# A minibinder at the strand edge and flanking helices of dihydropteridine reductase

The surface covered by the binder comprised an exposed strand edge of the target, the N-terminal helix on one side of it, and a group of helices on the other. The target was dihydropteridine reductase from Ecdysozoa, and the binder was a 63-residue protein with two helices and two strands. All structures and binding effects described here came from computation, not from experiment.

Target sequence: MWRQSVWSAAIAASIAVKNLKEGGLVTLPGAKPALGPTPGMIGYGMAKAAVHQLTKSLAAEKSGLPPNCLTVAILPVTLDTPMNRKWMPNADFSTWTPLEFVAEALYYNRLLDENYDPFNTCRLFLRWSRGEDRPPNGSLVQMVTKNFRTELLLA

Starting binder sequence: MTLEELLEEAKKRNIDIAVHVDSSGDVFIIRNKSDSPESDKLFFEITAEALEKAAEAAKKRQQ

This is the structural model for those sequences.
Amino acid sequence: MWRQSVWSAAIAASIAVKNLKEGGLVTLPGAKPALGPTPGMIGYGMAKAAVHQLTKSLAAEKSGLPPNCLTVAILPVTLDTPMNRKWMPNADFSTWTPLEFVAEALYYNRLLDENYDPFNTCRLFLRWSRGEDRPPNGSLVQMVTKNFRTELLLA
Amino acid sequence: MTLEELLEEAKKRNIDIAVHVDSSGDVFIIRNKSDSPESDKLFFEITAEALEKAAEAAKKRQQ
């Protein structure tokens, strides 16, 4: 699993370098725990730290990407699921991203309701792909959930 | 995920958009700069589907 995670990120980077045009977008799957030590999950922590490093390397001027591309890593804090509650009984569950939020994205997108938009993550990716409201190139972007709202925080 | 799988997904979705979810629920997005409302709609739909699959993978891992 850890080797597969690094390998998939390396494949994505290679495809981006070969195919991405000026102003393009790349997102890679990071992890907030890998910003620090991960005892008990050493392989996971190493793999995600490698993804974070790759993100920074793709953002560098000599990466091979065309101008004005955005490369970011998305770091979810922790998904609010029954198994995560079982494994972390002392965690503050009010900070978890609700699983139901992710599951509703497909249905809501088809309605395009301008008065209500529960899919902030998809909307941010869309804005970023338009070159709008982009974080700094190479950022590790935390998805932080509080009171069932997901916000982005730069690490 | 294999390189061939990622390339085939990109071709299925349009050469300007590649969105992939692996068995761990990790999401990878590669997209050229937005150039039309139709492309934006497709990107939004593909990305929403990927996030749903990521949530399902997380659920399965929790069981």

In the starting model, the binder's second strand paired with the target strand carrying Leu25 and Thr27, while its second helix lay across target Cys122, Phe125 and Leu126. Each mutant carried one or more edits to the binder and was compared with the current lead, initially the starting design.

## The second helix and neighboring loops

Gln62Asn, near the binder's C terminus, left predicted affinity essentially unchanged. Glutamine had both touched target Thr81 and hydrogen-bonded to it, whereas the shorter asparagine kept only the packing. That hydrogen bond apparently mattered little, and the edit was not retained.

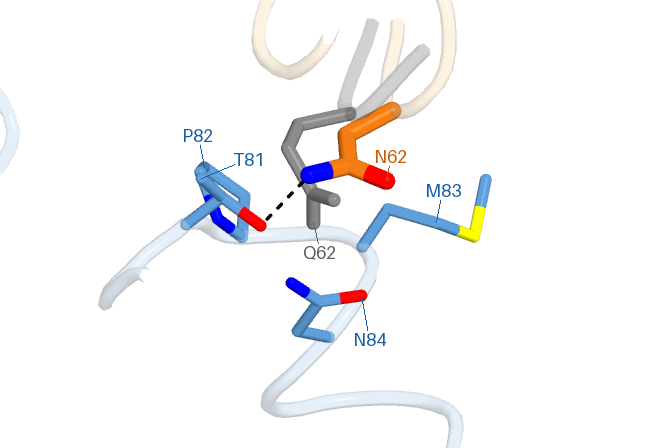
Gln62Asn near target Thr81, Pro82, Met83 and Asn84, with the old side chain in gray, the new one in orange and target residues in blue. Each close-up shows one of several predicted models, with close polar atoms joined by dashes; the description keeps to bonds found in a majority of the models.

Asn32Arg with Phe43Tyr was predicted to weaken binding greatly. Binder Asn32 had hydrogen-bonded to the backbone of target Lys21, and binder Phe43 had rested on target Phe125 and Leu126. The mutant could not be placed reliably on the target, so neither the bulky charge nor the added hydroxyl could be singled out.

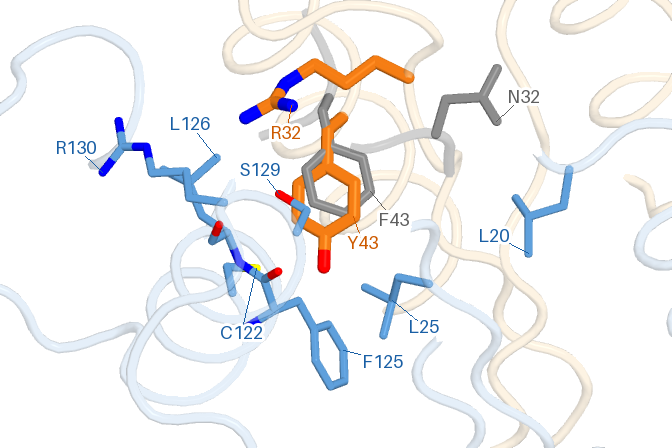
Asn32Arg and Phe43Tyr laid onto the earlier pose, with target Leu20, Leu25, Phe125, Leu126 and Arg130.

The edit Asp40Glu, in the second helix, was computed to be unfavorable. Both acids lay against target Leu126 and formed a salt bridge with target Arg130. The contacts therefore did not explain the loss, although a longer side chain may pay more to hold the same geometry.

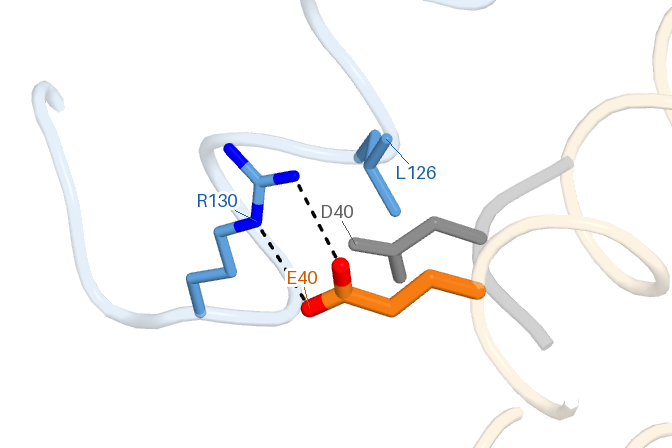
Asp40Glu with target Leu126 and Arg130.

Ser23Glu and Glu52Asn together made no appreciable difference to the modelled interaction. Binder position 23, in a loop, had no persistent partner before or after. Position 52, in the second helix, went from grazing target Leu106 to grazing Glu114, Tyr116 and Pro118. The starting design remained the current lead.

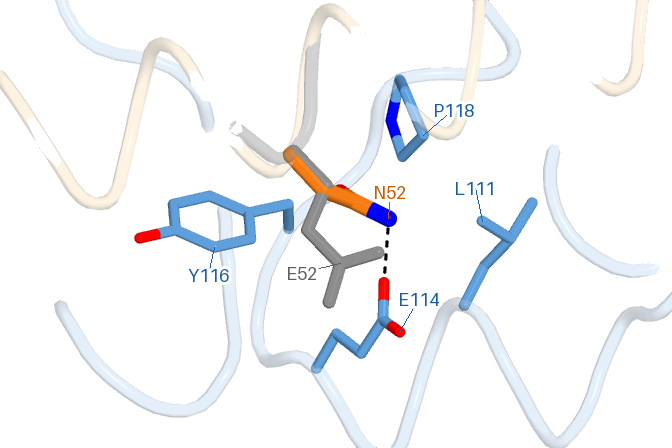
Glu52Asn near target Leu111, Glu114, Tyr116 and Pro118, with the old binder laid onto the new pose.

## The strands and the far end of the second helix

With Phe28Trp, in the second strand, predicted affinity fell. Phenylalanine had sat against target Ser8, Ala9 and Pro29. Tryptophan also reached target Ala12 and Leu28, but binder Ile30 lost touch with target Ala16. The larger ring may have made its new contacts at the expense of the neighboring fit.

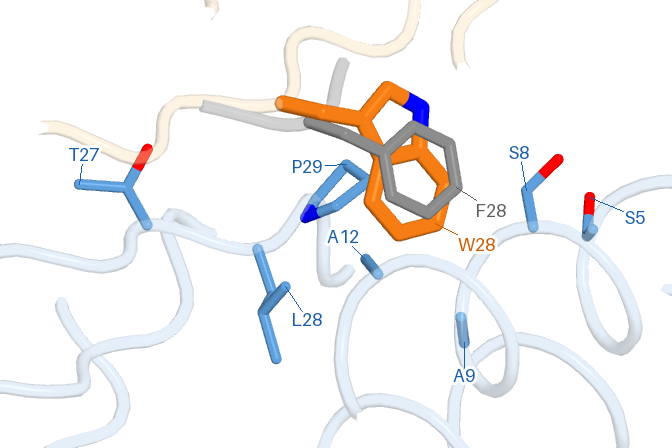
Phe28Trp among target Ser8, Ala9, Ala12, Leu28 and Pro29.

Ala18His with Glu52Asp was predicted to strengthen binding. In the first strand, histidine reached target Ile15, where alanine had made no lasting contact, while Asp52 had no stable partner. The added packing was a plausible cause, but the edits came together and the binder also shifted on the target. This mutant became the current lead.

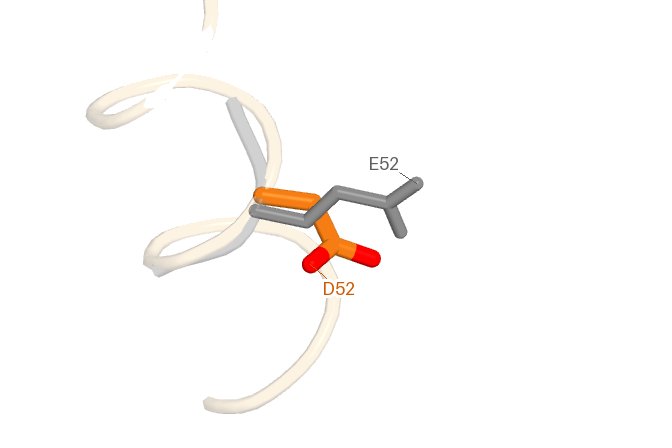
Glu52Asp, with the old binder laid onto the new pose and no target residue close enough to draw.

The modelled interaction grew stronger with Ser24Asp, Leu51Tyr, Lys59Tyr and Gln62Asn. Binder Tyr59 lay on target Leu99, Ala103 and Leu106, a nonpolar patch well suited to an aromatic ring and one that lysine had not engaged in the current lead. Binder Tyr51 met target Phe125, whereas leucine had met Thr121. Binder Asp24 settled against target Met1, and binder Asn62 against target Thr81 and Leu99. The pose shifted, and binder Asp52 gained a salt bridge to target Arg110. No edit could be credited alone, and all four were carried forward in the current lead.

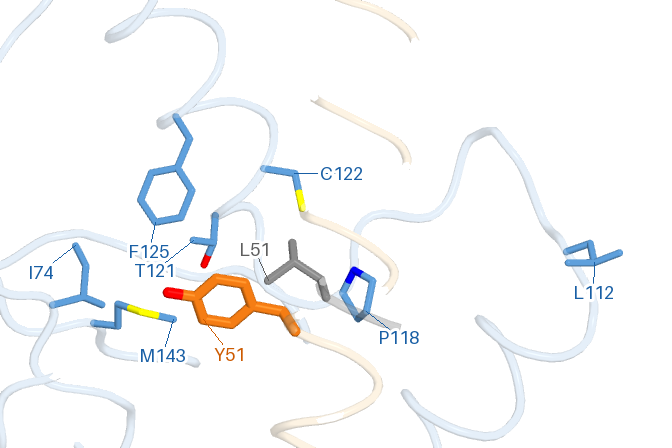
Leu51Tyr among target Ile74, Thr121, Cys122, Phe125 and Met143.

## The paired strand and the helix beside it

Predicted affinity dropped sharply with Asp22Lys, Ser34Thr, Thr47Met and Ala58Asp. Binder Ser34 had made a backbone hydrogen bond with target Ser129 and touched Arg130; threonine, whose branching restricts the backbone, did neither. Binder Lys22 reached target Trp7, binder Met47 added target Phe125 to its contact with Cys122, and binder Asp58 remained peripheral. Binder Asp26 also lost its hydrogen bond to target Ser5, so the damage may have had several sources.

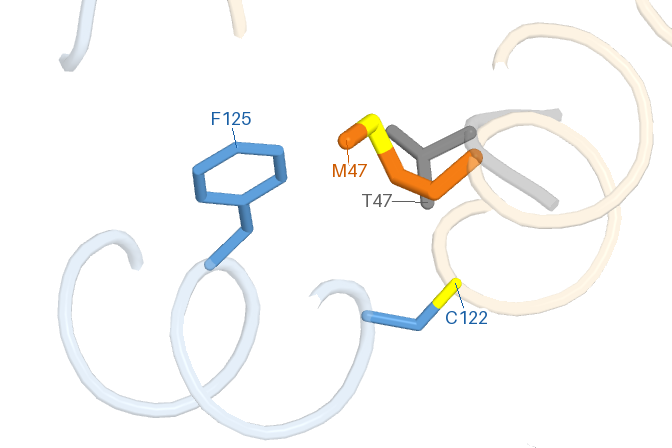
Thr47Met with target Cys122 and Phe125.

A mutant combining Phe28Glu, Lys33Gln, Ala48Lys and Tyr59Lys was computed to be unfavorable. Binder Glu28 hydrogen-bonded to target Ser8 and the backbone of Ala9, but put a charge where a nonpolar ring had been. Binder Lys59 gave up the tyrosine's hold on target Leu99, Ala103 and Leu106. Binder Gln33 still touched target Gly23, and binder Lys48 only brushed target Tyr107. The pose moved, and the removal of either ring could have contributed.

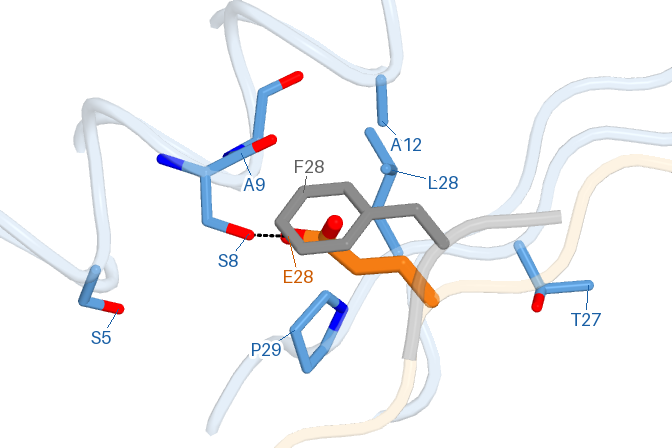
Phe28Glu among target Ser8, Ala9, Ala12 and Pro29.

Thr47Met on its own weakened the modelled interaction. Methionine again extended from target Cys122 to Phe125, but binder Phe44 lost contact with target Arg123, and binder Glu56 lost a salt bridge to target Arg110. The longer side chain may have unsettled the seating of the second helix.

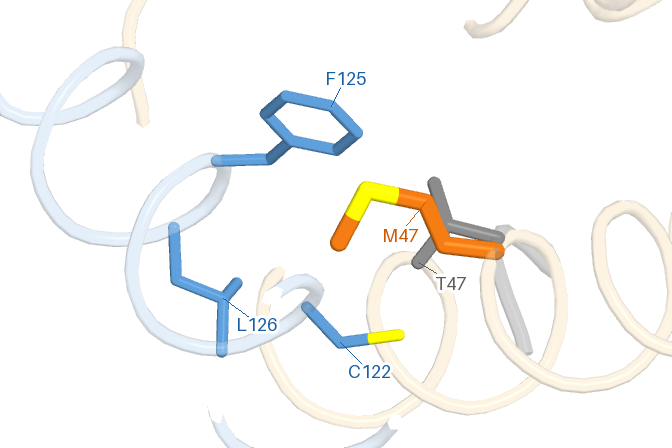
Thr47Met beside target Cys122, Phe125 and Leu126.

Asp16Glu with Ile29Arg produced a large fall in predicted affinity. Binder Asp16, in a loop, had only skimmed target Asn19. Binder Ile29 had paired through its backbone with target Thr27 and packed against Thr27 and Phe125. No dependable pose emerged for the mutant. A long, charged side chain in this snug position was the likelier cause, though it was not tested separately.

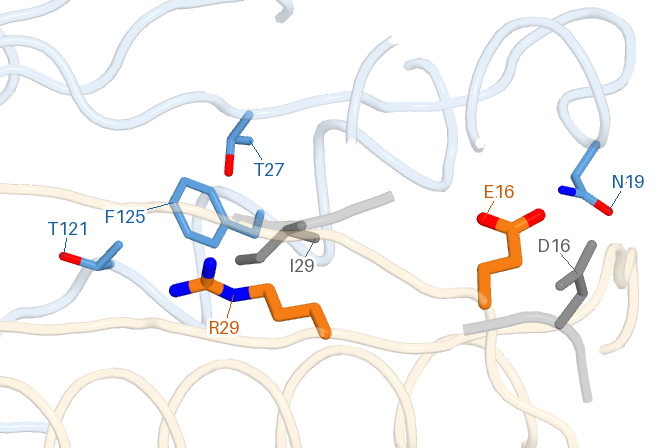
Ile29Arg and Asp16Glu laid onto the earlier pose, with target Asn19, Thr27, Thr121 and Phe125.

Ser23Arg and Asp40Ile were jointly predicted to weaken binding. Arginine lost the hydrogen bond that binder Ser23 made to target Gln4 in the current lead. Isoleucine could not replace the salt bridge to target Arg130, and it also left Leu126. Binder Ser34 came away from target Ser129 and Arg130 too, suggesting that this polar edge had loosened as a whole.

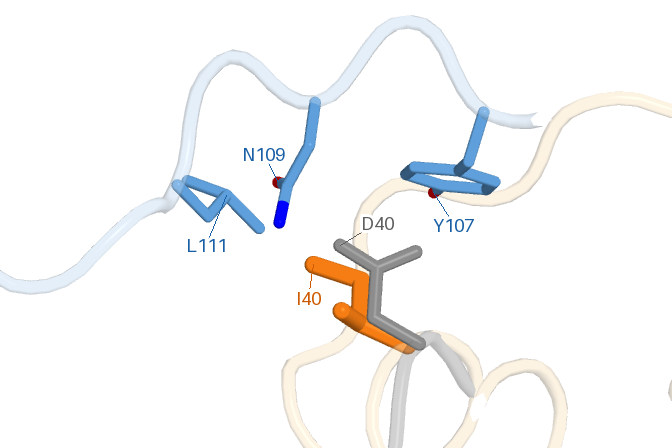
Asp40Ile near target Tyr107, Asn109 and Leu111, with the old binder laid onto the new pose.

## Polar contacts along the second strand and helix

The modelled interaction became much weaker with Asp24Asn, Asp26Glu, Arg31Met and Phe44Tyr. Binder Asn24 gained hydrogen bonds to target Met1 and Ser5, and binder Glu26 preserved the salt bridge to target Lys48. Binder Met31 kept its backbone pairing with target Leu25 but lost the arginine's hydrogen bond to Ser129. Binder Tyr44 left target Cys122 and Arg123 for Glu104. The pose shifted and the Ser34 loop of the binder detached, with no single edit identifiable as the cause.

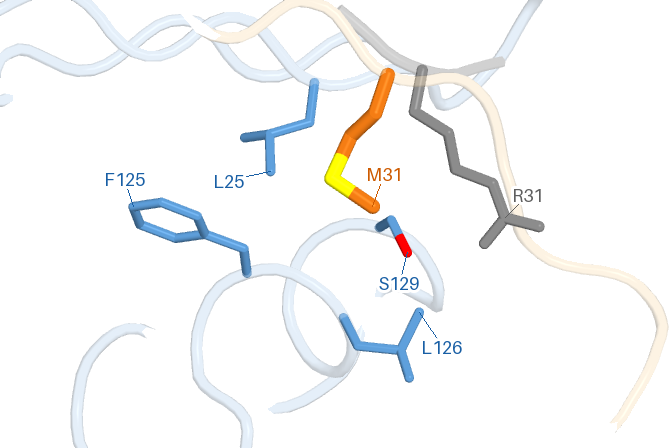
Arg31Met with target Leu25, Phe125, Leu126 and Ser129.

Predicted affinity fell when Asp26Gln was combined with Phe28Trp. Neutral glutamine replaced the salt bridge to target Lys48 with a hydrogen bond and lost the bond to Ser5. Tryptophan hydrogen-bonded to target Ser8 and reached Ile15 and Leu28, but left Ala9 and Pro29. Since Phe28Trp had already been unfavorable alone, the share due to the lost charge was uncertain.

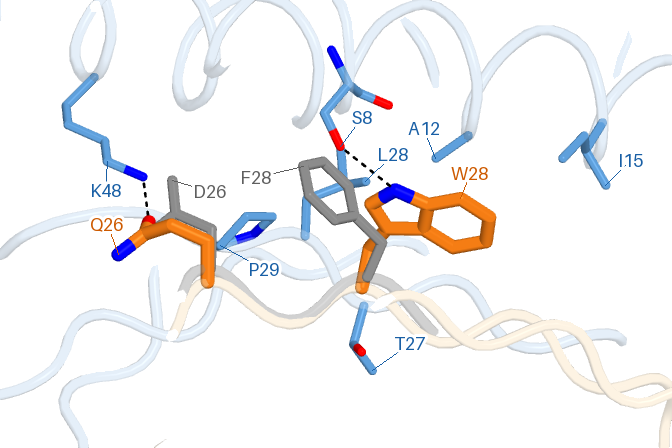
Phe28Trp and Asp26Gln among target Ser8, Ala12, Leu28, Pro29 and Lys48.

Asp52Ile, in the second helix, raised predicted affinity. Aspartate had hydrogen-bonded to target Asn109 and formed a salt bridge with Arg110. Isoleucine instead packed against target Asn109 and Pro118, while binder Phe44 gained contact with target Asp117 and binder Tyr59 with target Val102. Nonpolar packing apparently outweighed the lost polar bonds, even though binder Glu45 now lay near the like charge of target Glu114. The mutant became the current lead.

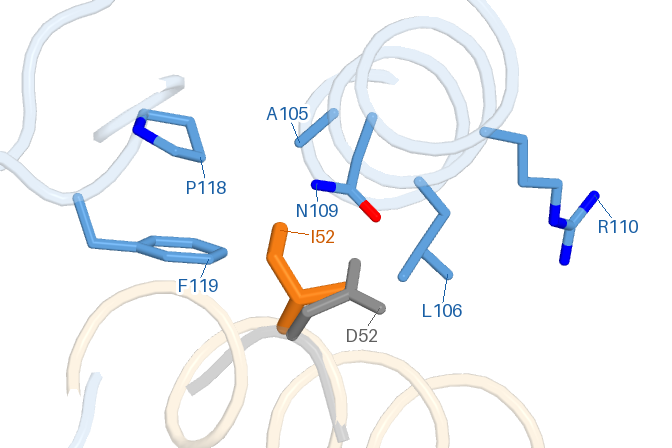
Asp52Ile among target Leu106, Asn109, Arg110, Pro118 and Phe119.

Asp26Tyr with Arg31His was computed to be strongly unfavorable. Binder Tyr26 lay against target Pro29, Lys48 and Leu79 and hydrogen-bonded to target Tyr44, but lost the salt bridge and the bond to Ser5. Binder His31 retained the backbone pairing yet merely touched target Ser129. The pose shifted, and the new packing seemingly could not compensate for the polar contacts lost at both ends of the strand.

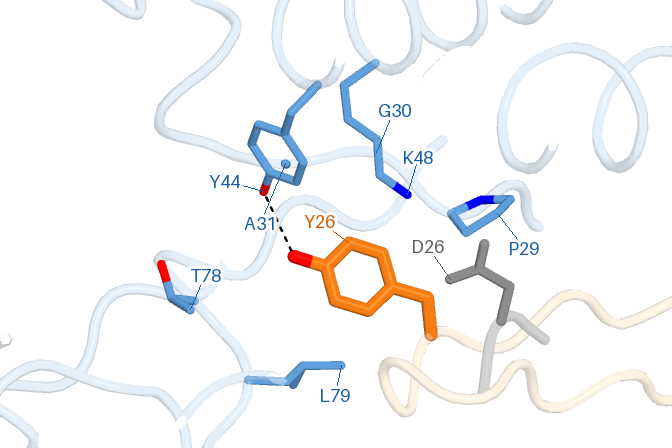
Asp26Tyr near target Pro29, Tyr44, Lys48 and Leu79.

Ser23Asp, Asp24Met, Asp26Glu and Phe43Tyr together were predicted to weaken binding markedly. Binder Asp23 lost the hydrogen bond to target Gln4, and binder Glu26 kept target Lys48 but lost Ser5. Binder Met24 still touched target Met1, and binder Tyr43 stayed on target Phe125 and Leu126. Binder Ile29 and Ile30 each lost some packing. These modest changes did not fully account for so large an effect.

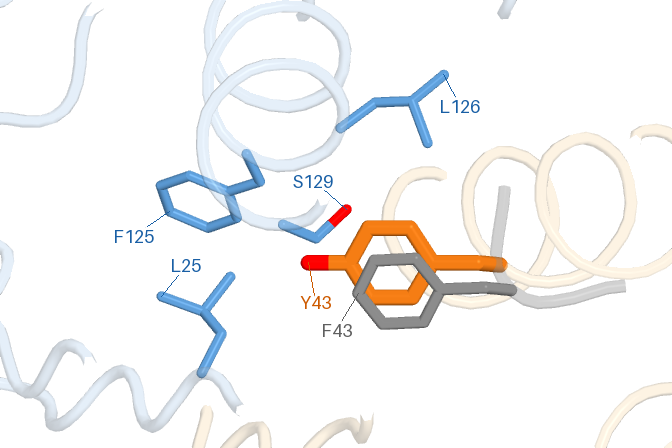
Phe43Tyr with target Leu25, Phe125, Leu126 and Ser129.

## What the target wanted from a binder

The best design overall differed from the start by Ala18His, Ser24Asp, Leu51Tyr, Glu52Ile, Lys59Tyr and Gln62Asn. Its interface was modelled with confidence, and its predicted binding was far stronger than that of the starting design.

Final binder sequence: MTLEELLEEAKKRNIDIHVHVDSDGDVFIIRNKSDSPESDKLFFEITAEAYIKAAEAAYKRNQ

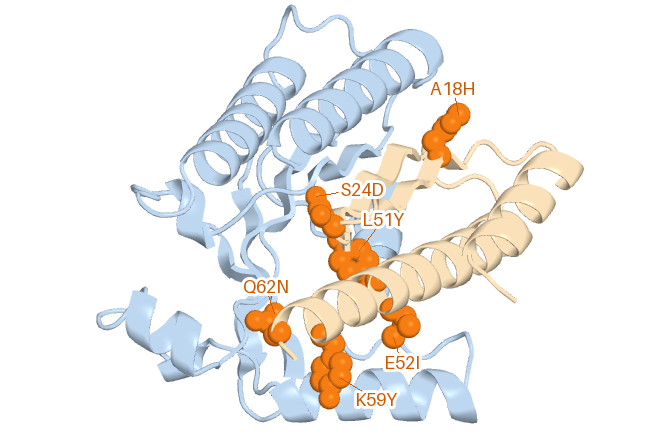
The whole final complex, with the target in pale blue, the binder in pale orange and side chains that differ from the start as orange spheres.

The predictions favored a binder strand paired through positions 29 and 31 with target Thr27 and Leu25, with nonpolar Phe28, Ile29 and Ile30 providing the packing. Around this core they favored the binder's original polar residues: Asp26 facing target Lys48 and Ser5, Arg31 and Ser34 facing target Ser129, and Asp40 facing target Arg130. Apart from Phe28 and Asp40, these preferences rested on modelled contacts and combined edits.

Along the second helix, the predictions favored Phe43, Phe44 and a compact Thr47 over the target's Cys122 to Leu126 stretch, and a nonpolar Ile52 against target Pro118. Tyrosines at binder positions 51 and 59, covering target Phe125 and the Leu99 to Leu106 patch, and His18 against target Ile15 also appeared useful, although each arrived with other edits.

The clearest thing to avoid was extra length or bulk at positions that already fitted: Phe28Trp, Asp40Glu and Thr47Met each lowered predicted affinity alone, despite keeping or adding contacts of their own. With less certainty, the predictions also disfavored charged side chains at binder positions 28 and 29, and any replacement of Asp26 or Arg31.